Engineer: The target is an ENTH domain-containing protein from Phytophthora kernoviae, possibly just one domain: MNRQVLAEATSLHDGPVPVYLMEEIANTSKASARDAEKIADFMLGRLNKSNLNVKLKALQIISFCIREGGPAFTEAIREEEQELSAYLRT

The starting binder is a nanobody: QVQLQESGGGLVQPGGSLRLSCAASGSTSSILVMGWYRQAPGKQRELVAAITDLGITIYADSVKGRFTISRDNAKNTVYLQMNSLKPEDTAVYYCTAIDPGGSGAYWGQGTQVTVSS

Here is the predicted structure of the unmutated complex.
């Protein structure tokens, strides 16, 4: 997955993440555990940005990929983010 | 289509509390994120808080510790408990719902919150 596509999906501009981008990200994460780990790492980095619109978009993609993106993405999130890992256990 | 109905705004003194509610109706089964934005006169709209269908929350730094977002999935309703209100919290508060399967984002009509002595 091109980093520029992930950056655009979590841009500073108002508005929702486009559906086709969320589906593309989730499908990429299903198809490749390596890509799932890269996507998870990128989104956690965006979640730590101070801009709330960027955080909201990253959270939206994380939530969508946990639901639709396969187990490799969820495992990558558990491994790298303790606050979300505690939530995912419950 | 999703319709959002806000309630709970009003006038309150500094240090007071208000609880906003936003009920979603219509085709609500694919709503992924619900939240609140606010816009004060002459300022850009800003995100206040959001919650996902999995219960994951985020807050603006300016409201963290004072505001609490929660969600009742059975009622498709999001709440914003606002404590220790300050004059700078004065704004129109907008409910939003994000549905990637539908038209994208839906917005309520807004509810005025005024914090003044």
């Amino acid at each position: 997955m091109n980093r520029q596509v992930l950056a655009e999906a979590t841009s500073l501009h108002d508005g929702p993440v486009p559906v086709y981008l969320m589906e593309e990200i989730a499908n990429t994460s299903k198809a490749s555990a390596r890509d799932a780990e890269k996507i998870a790492d990128f989104m956690l980095g965006r979640l730590n940005k101070s801009n709330l619109n960027v955080k909201l978009k990253a959270l939206q993609i994380i939530s969508f990929c946990i639901r639709e993106g396969g187990p490799a993405f969820t495992e990558a999130i558990r491994e790298e983010e303790q606050e979300l890992s505690a939530y995912l256990r419950t | 289509q999703v319709q959002l109905q806000e309630s709970g705004g009003g006038l309150v003194q500094p240090g007071g509390s208000l609880r906003l509610s936003c009920a979603a109706s219509g085709s609500t089964s694919s709503i992924l994120v619900m939240g609140w934005y606010r816009q004060a006169p002459g300022k850009q709209r800003e995100l206040v808080a959001a919650i996902t269908d999995l219960g994951i929350t985020i807050y603006a730094d300016s409201v963290k510790g004072r505001f609490t977002i929660s969600r009742d999935n059975a009622k498709n309703t999001v709440y914003l408990q606002m404590n220790s209100l300050k004059p700078e919290d004065t704004a129109v508060y907008y409910c939003t719902a994000i549905d990637p399967g539908g038209s994208g984002a839906y917005w309520g009509q807004g509810t005025q919150v005024t914090v003044s002595s």

How does it sit?

Analyst: Its CDR2 lies against target L59, S63, I66 and Y87, with binder D53 forming a salt bridge to target R67. CDR1 meets target Q60 and F64, CDR3 reaches target P16 and M22, and the framework covers target L52 and L56. Numbering is sequential along each chain, not an antibody scheme. All structures and binding changes here are computed predictions, unconfirmed by measurement.

Engineer: Is the interaction likely to be reinforced by the binder replacement I56W?

Analyst: Yes, it is predicted to be reinforced. Isoleucine touches target L59, L84 and Y87; tryptophan gives up Y87 but adds I62, I66 and L88, probably filling that hydrophobic patch better. The CDR1 backbone also gains hydrogen bonds to target R67, although binder Y37 loses its bond to target N53. This becomes the current lead.

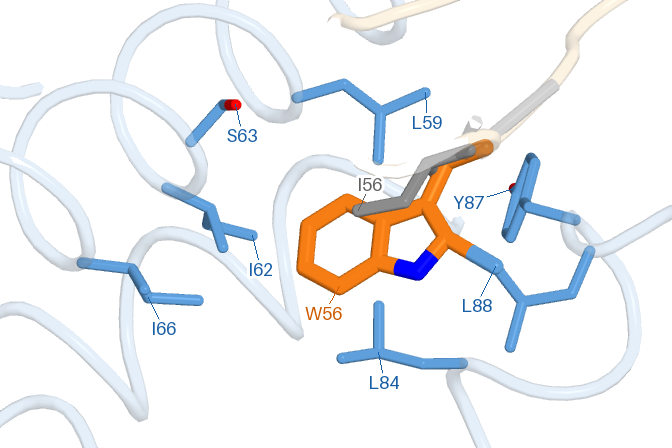
I56W near target L59, I62, I66 and L88, with the old side chain gray, the new one orange and target residues blue. Here and below, any dashes link polar atoms that lie close in one sampled model; the text goes by what most predictions agree on, which may be fewer bonds.

Engineer: Does L32N compromise binding relative to the current lead?

Analyst: Yes, predicted binding suffers. Leucine rests against target Q60, S63 and F64, whereas asparagine offers only a hydrogen bond to the Q60 backbone, apparently a poor trade. CDR1's backbone bonds to target R67 also go.

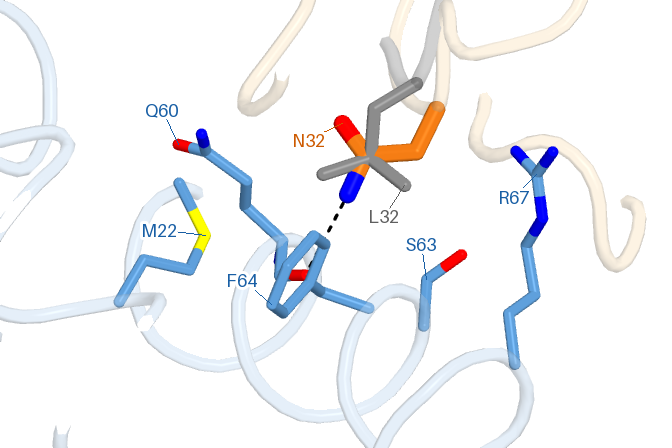
L32N beside target Q60, S63 and F64.

Engineer: I'm worried T52S might wreck binding. Should I be?

Analyst: No, it is expected to enhance it. Threonine only grazes target L59 and S63, while serine settles against L59, perhaps because dropping a methyl lets the loop sit closer. Binder L32 also picks up target M22 and R67. The replacement is kept.

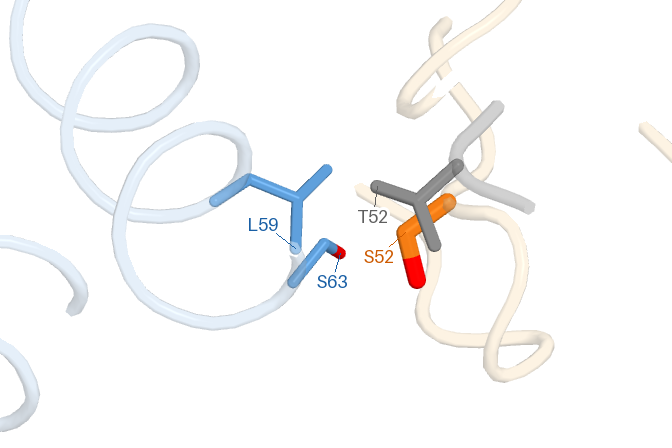
T52S beside target L59 and S63.

Engineer: What does I98L do to binding?

Analyst: Nothing notable; predicted binding holds steady. Both isomers contact target L56 and Q60, so they seem interchangeable here. The current lead stands.

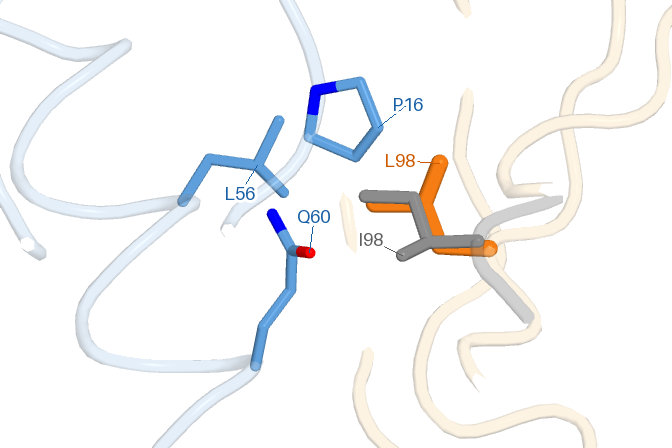
I98L with target P16, L56 and Q60.

Engineer: Suppose someone swaps in W56D and T57W. Is that an upgrade?

Analyst: No, a large predicted downgrade. Binder W56 by now nestles among target residues including L44, L47, I62 and I77. Aspartate forfeits that and puts a negative charge near target E81. Binder T57's hydrogen bond to the target L88 backbone also goes, and the new tryptophan finds no stable partner. Either replacement could contribute.

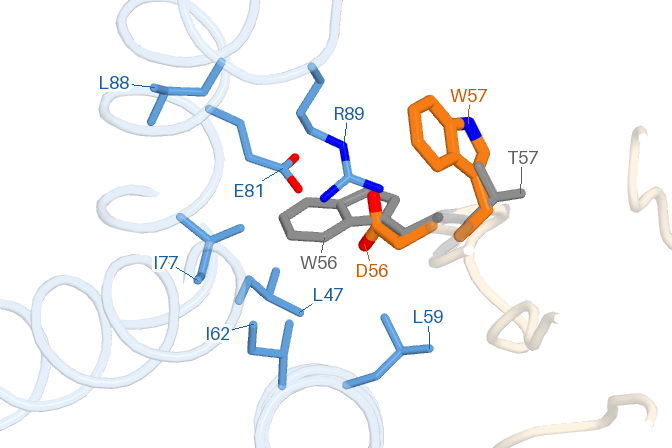
W56D and T57W with target L47, I62, E81 and L88.

Engineer: Is the variant with A50G, L54A and A105V worth pursuing?

Analyst: No, it is modelled to bind far worse. Shortening binder L54 nearly removes its contact with target I66, while binder positions 50 and 105 remain marginal. Lost hydrophobic contact is a plausible cause, but this step isolates no single replacement.

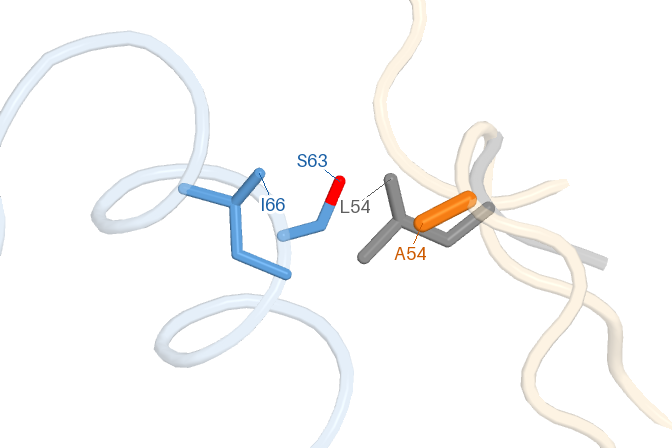
L54A beside target S63 and I66.

Engineer: Is A50Y likely to reinforce the interaction?

Analyst: No, it is predicted to undermine it severely. Tyrosine presses on target L56, which alanine only brushes, but binder I58 loses target L52 and L59. The ring may crowd its neighbour out of place.

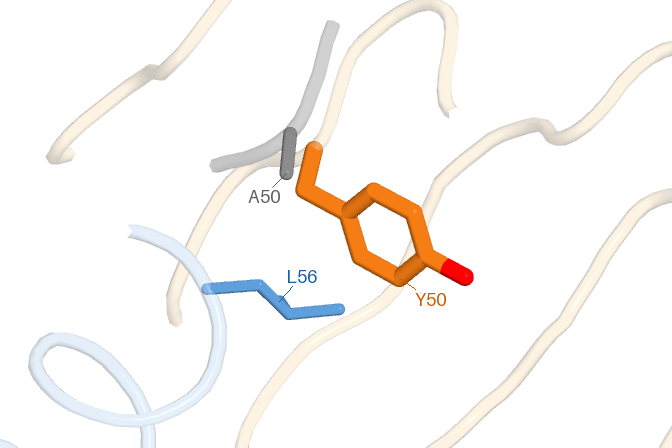
A50Y beside target L56.

Engineer: Does L32Q compromise binding?

Analyst: Yes, computed binding is weaker. Leucine contacts target M22, S63, F64 and R67; glutamine keeps only S63. As with asparagine, a polar amide seems a poor match for this partly greasy surface.

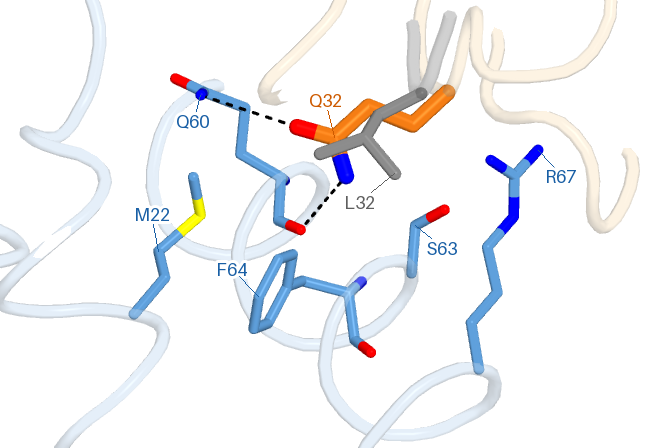
L32Q with target M22, S63, F64 and R67.

Engineer: Should I worry that L32V with L54T might wreck binding?

Analyst: Yes, binding is predicted to worsen greatly. The leucines cover target residues including M22, F64 and I66, which shorter, branched side chains might not reach. The variant cannot be placed reliably, however, so contacts cannot explain the result.

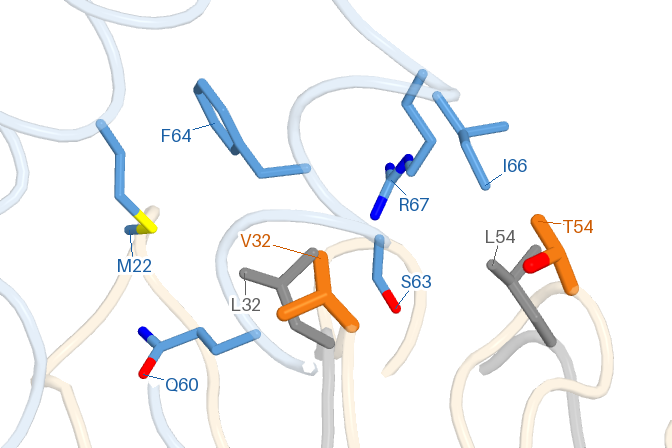
L32V and L54T with target M22, F64 and I66.

Engineer: What do Y59R and P100A do to binding?

Analyst: They strengthen predicted binding, and both are carried forward. Binder position 59 stays at the fringe near target L52, and alanine meets target F64 as proline does. Binder I98 gains target P16, but the contacts explain little of the improvement.

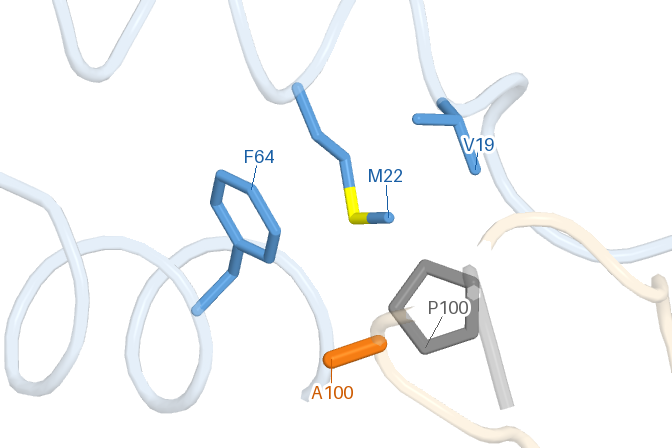
P100A with target V19, M22 and F64.

Engineer: Suppose I98L, G102Q and S103N go in together. Is that an upgrade?

Analyst: Yes, a predicted upgrade, and the new current lead. Binder N103 hydrogen-bonds to the backbone of target V19, where serine has no lasting contact. Leucine keeps isoleucine's partners, and glutamine, like glycine, only skims V19. Since I98L alone is neutral in the earlier step, the new bond is an appealing explanation, though it is not isolated.

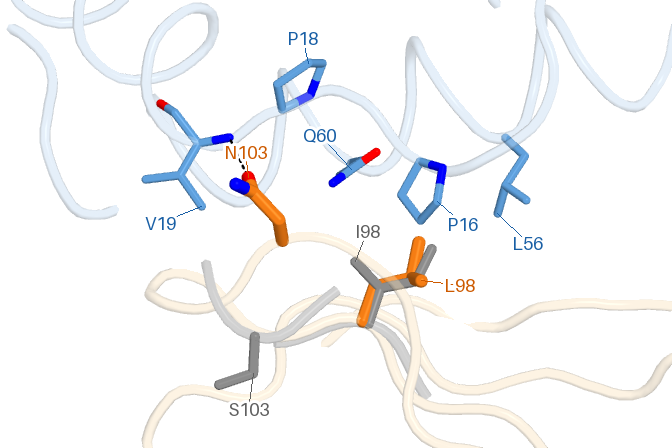
I98L and S103N with target P16, V19, L56 and Q60.

Engineer: Is the variant with D53Y and A100W worth pursuing?

Analyst: No, it is expected to bind worse. Tyrosine lies against target S63 and R67 and bonds to the S63 backbone, but cannot replace aspartate's salt bridge. Binder I31 and L32 also lose target R67, while tryptophan simply retains target F64. The looser hold on the arginine may be responsible.

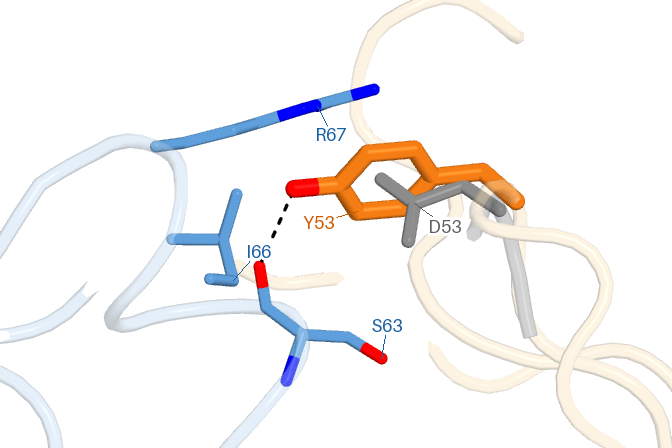
D53Y beside target S63, I66 and R67.

Engineer: Are D53N, L54N and A105N likely to reinforce the interaction?

Analyst: No, they are predicted to undermine it badly. Neutral binder N53 loses both the salt bridge to target R67 and the hydrogen bond to target S63. Binder N54 scarcely reaches target I66, and binder N105 loses alanine's faint touch on target P16. Charge and hydrophobic contact vanish together, so their shares are unclear.

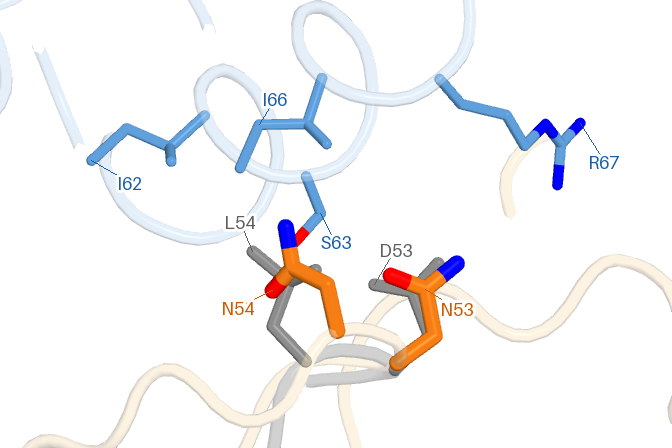
D53N and L54N with target S63, I66 and R67.

Engineer: Do D53E, R59L and G104V compromise binding?

Analyst: Yes, heavily, by prediction. Glutamate keeps the salt bridge to target R67 but loses the bond to S63, and the other replacements stay peripheral. Binder W56, I58 and L98 each shed contact, and binder K64 approaches the like-charged target K55. Preserving the acid's charge is apparently not enough in this combination.

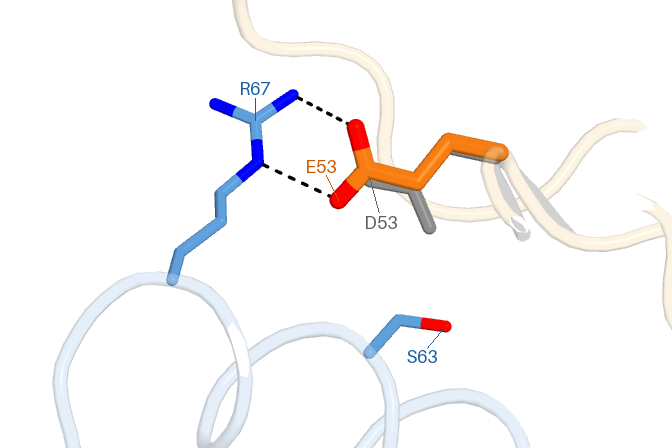
D53E beside target S63 and R67.

Engineer: I'm worried I58K with L98R might wreck binding. Should I be?

Analyst: Yes, predicted binding falls sharply. Binder I58 spans target L52, K55, L56 and L59, and binder L98 covers target P16, L56 and Q60. Positive charges probably suit these largely nonpolar surfaces poorly, though the variant has no dependable modelled placement to confirm it.

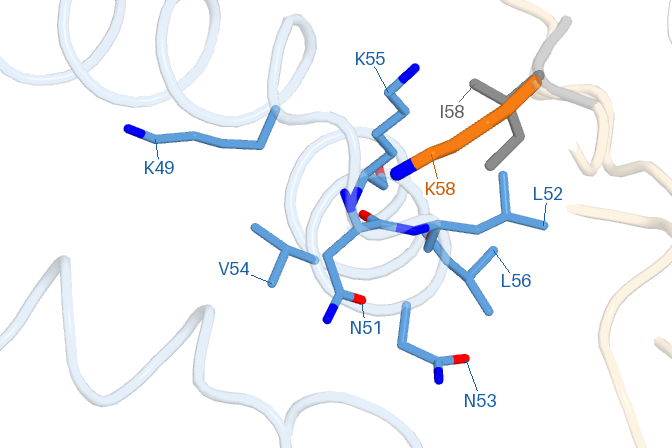
I58K, laid onto the earlier design's pose, near target L52, K55 and L56.

Engineer: What does S52F do to binding?

Analyst: It greatly weakens predicted binding. Phenylalanine reaches target L56 and Q60 as well as serine's partner L59, but binder S29 and I31 lose their backbone bonds to target R67. Bulk here may shift the loops, which fits serine also outperforming threonine.

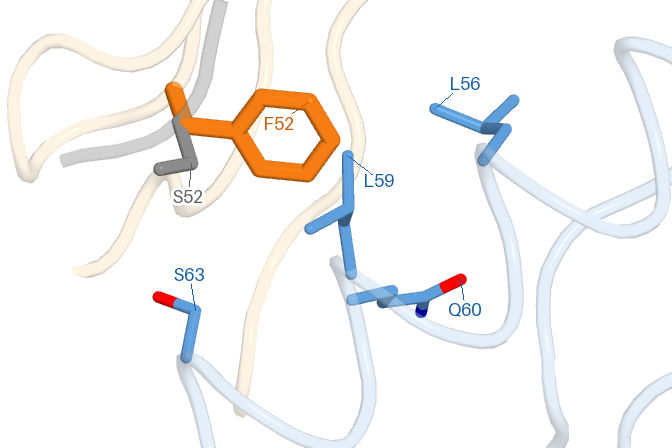
S52F with target L56, L59, Q60 and S63.

Engineer: Which design comes out best overall?

Analyst: The one carrying T52S, I56W, Y59R, I98L, P100A, G102Q and S103N, predicted to bind far better than the start: QVQLQESGGGLVQPGGSLRLSCAASGSTSSILVMGWYRQAPGKQRELVAAISDLGWTIRADSVKGRFTISRDNAKNTVYLQMNSLKPEDTAVYYCTALDAGQNGAYWGQGTQVTVSS

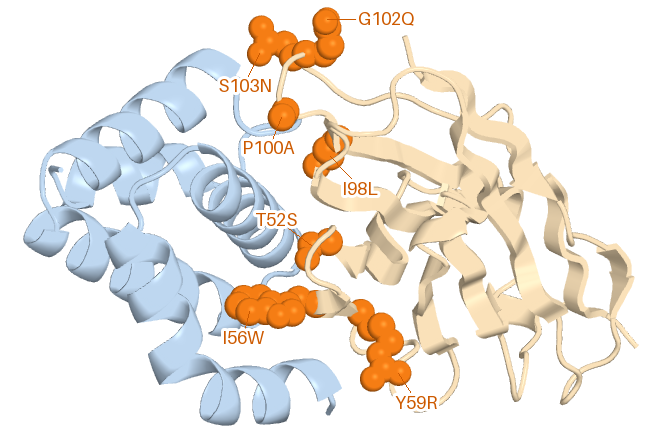
The whole final complex, with the target pale blue, the binder pale orange and side chains that differ from the start as orange spheres.

Engineer: So what does this target want from a binder?

Analyst: The predictions favor a large aromatic at binder position 56, reaching target L44, L47, L59, I62 and I77. Around it they favor aliphatic side chains: binder L32 against target M22 and F64, binder L54 against target I66, and binder I58 and either leucine or isoleucine at 98 over target L56.

The favored polar anchors are aspartate at binder 53, engaging target S63 and R67, and CDR1 backbone bonds to that arginine. Binder N103 may add another at the target V19 backbone.

They favor keeping binder positions 50 and 52 small and avoiding amides at 32. Less certainly, since those replacements come in combinations, they disfavor charges at 56, 58 and 98, and giving up the aspartate at 53.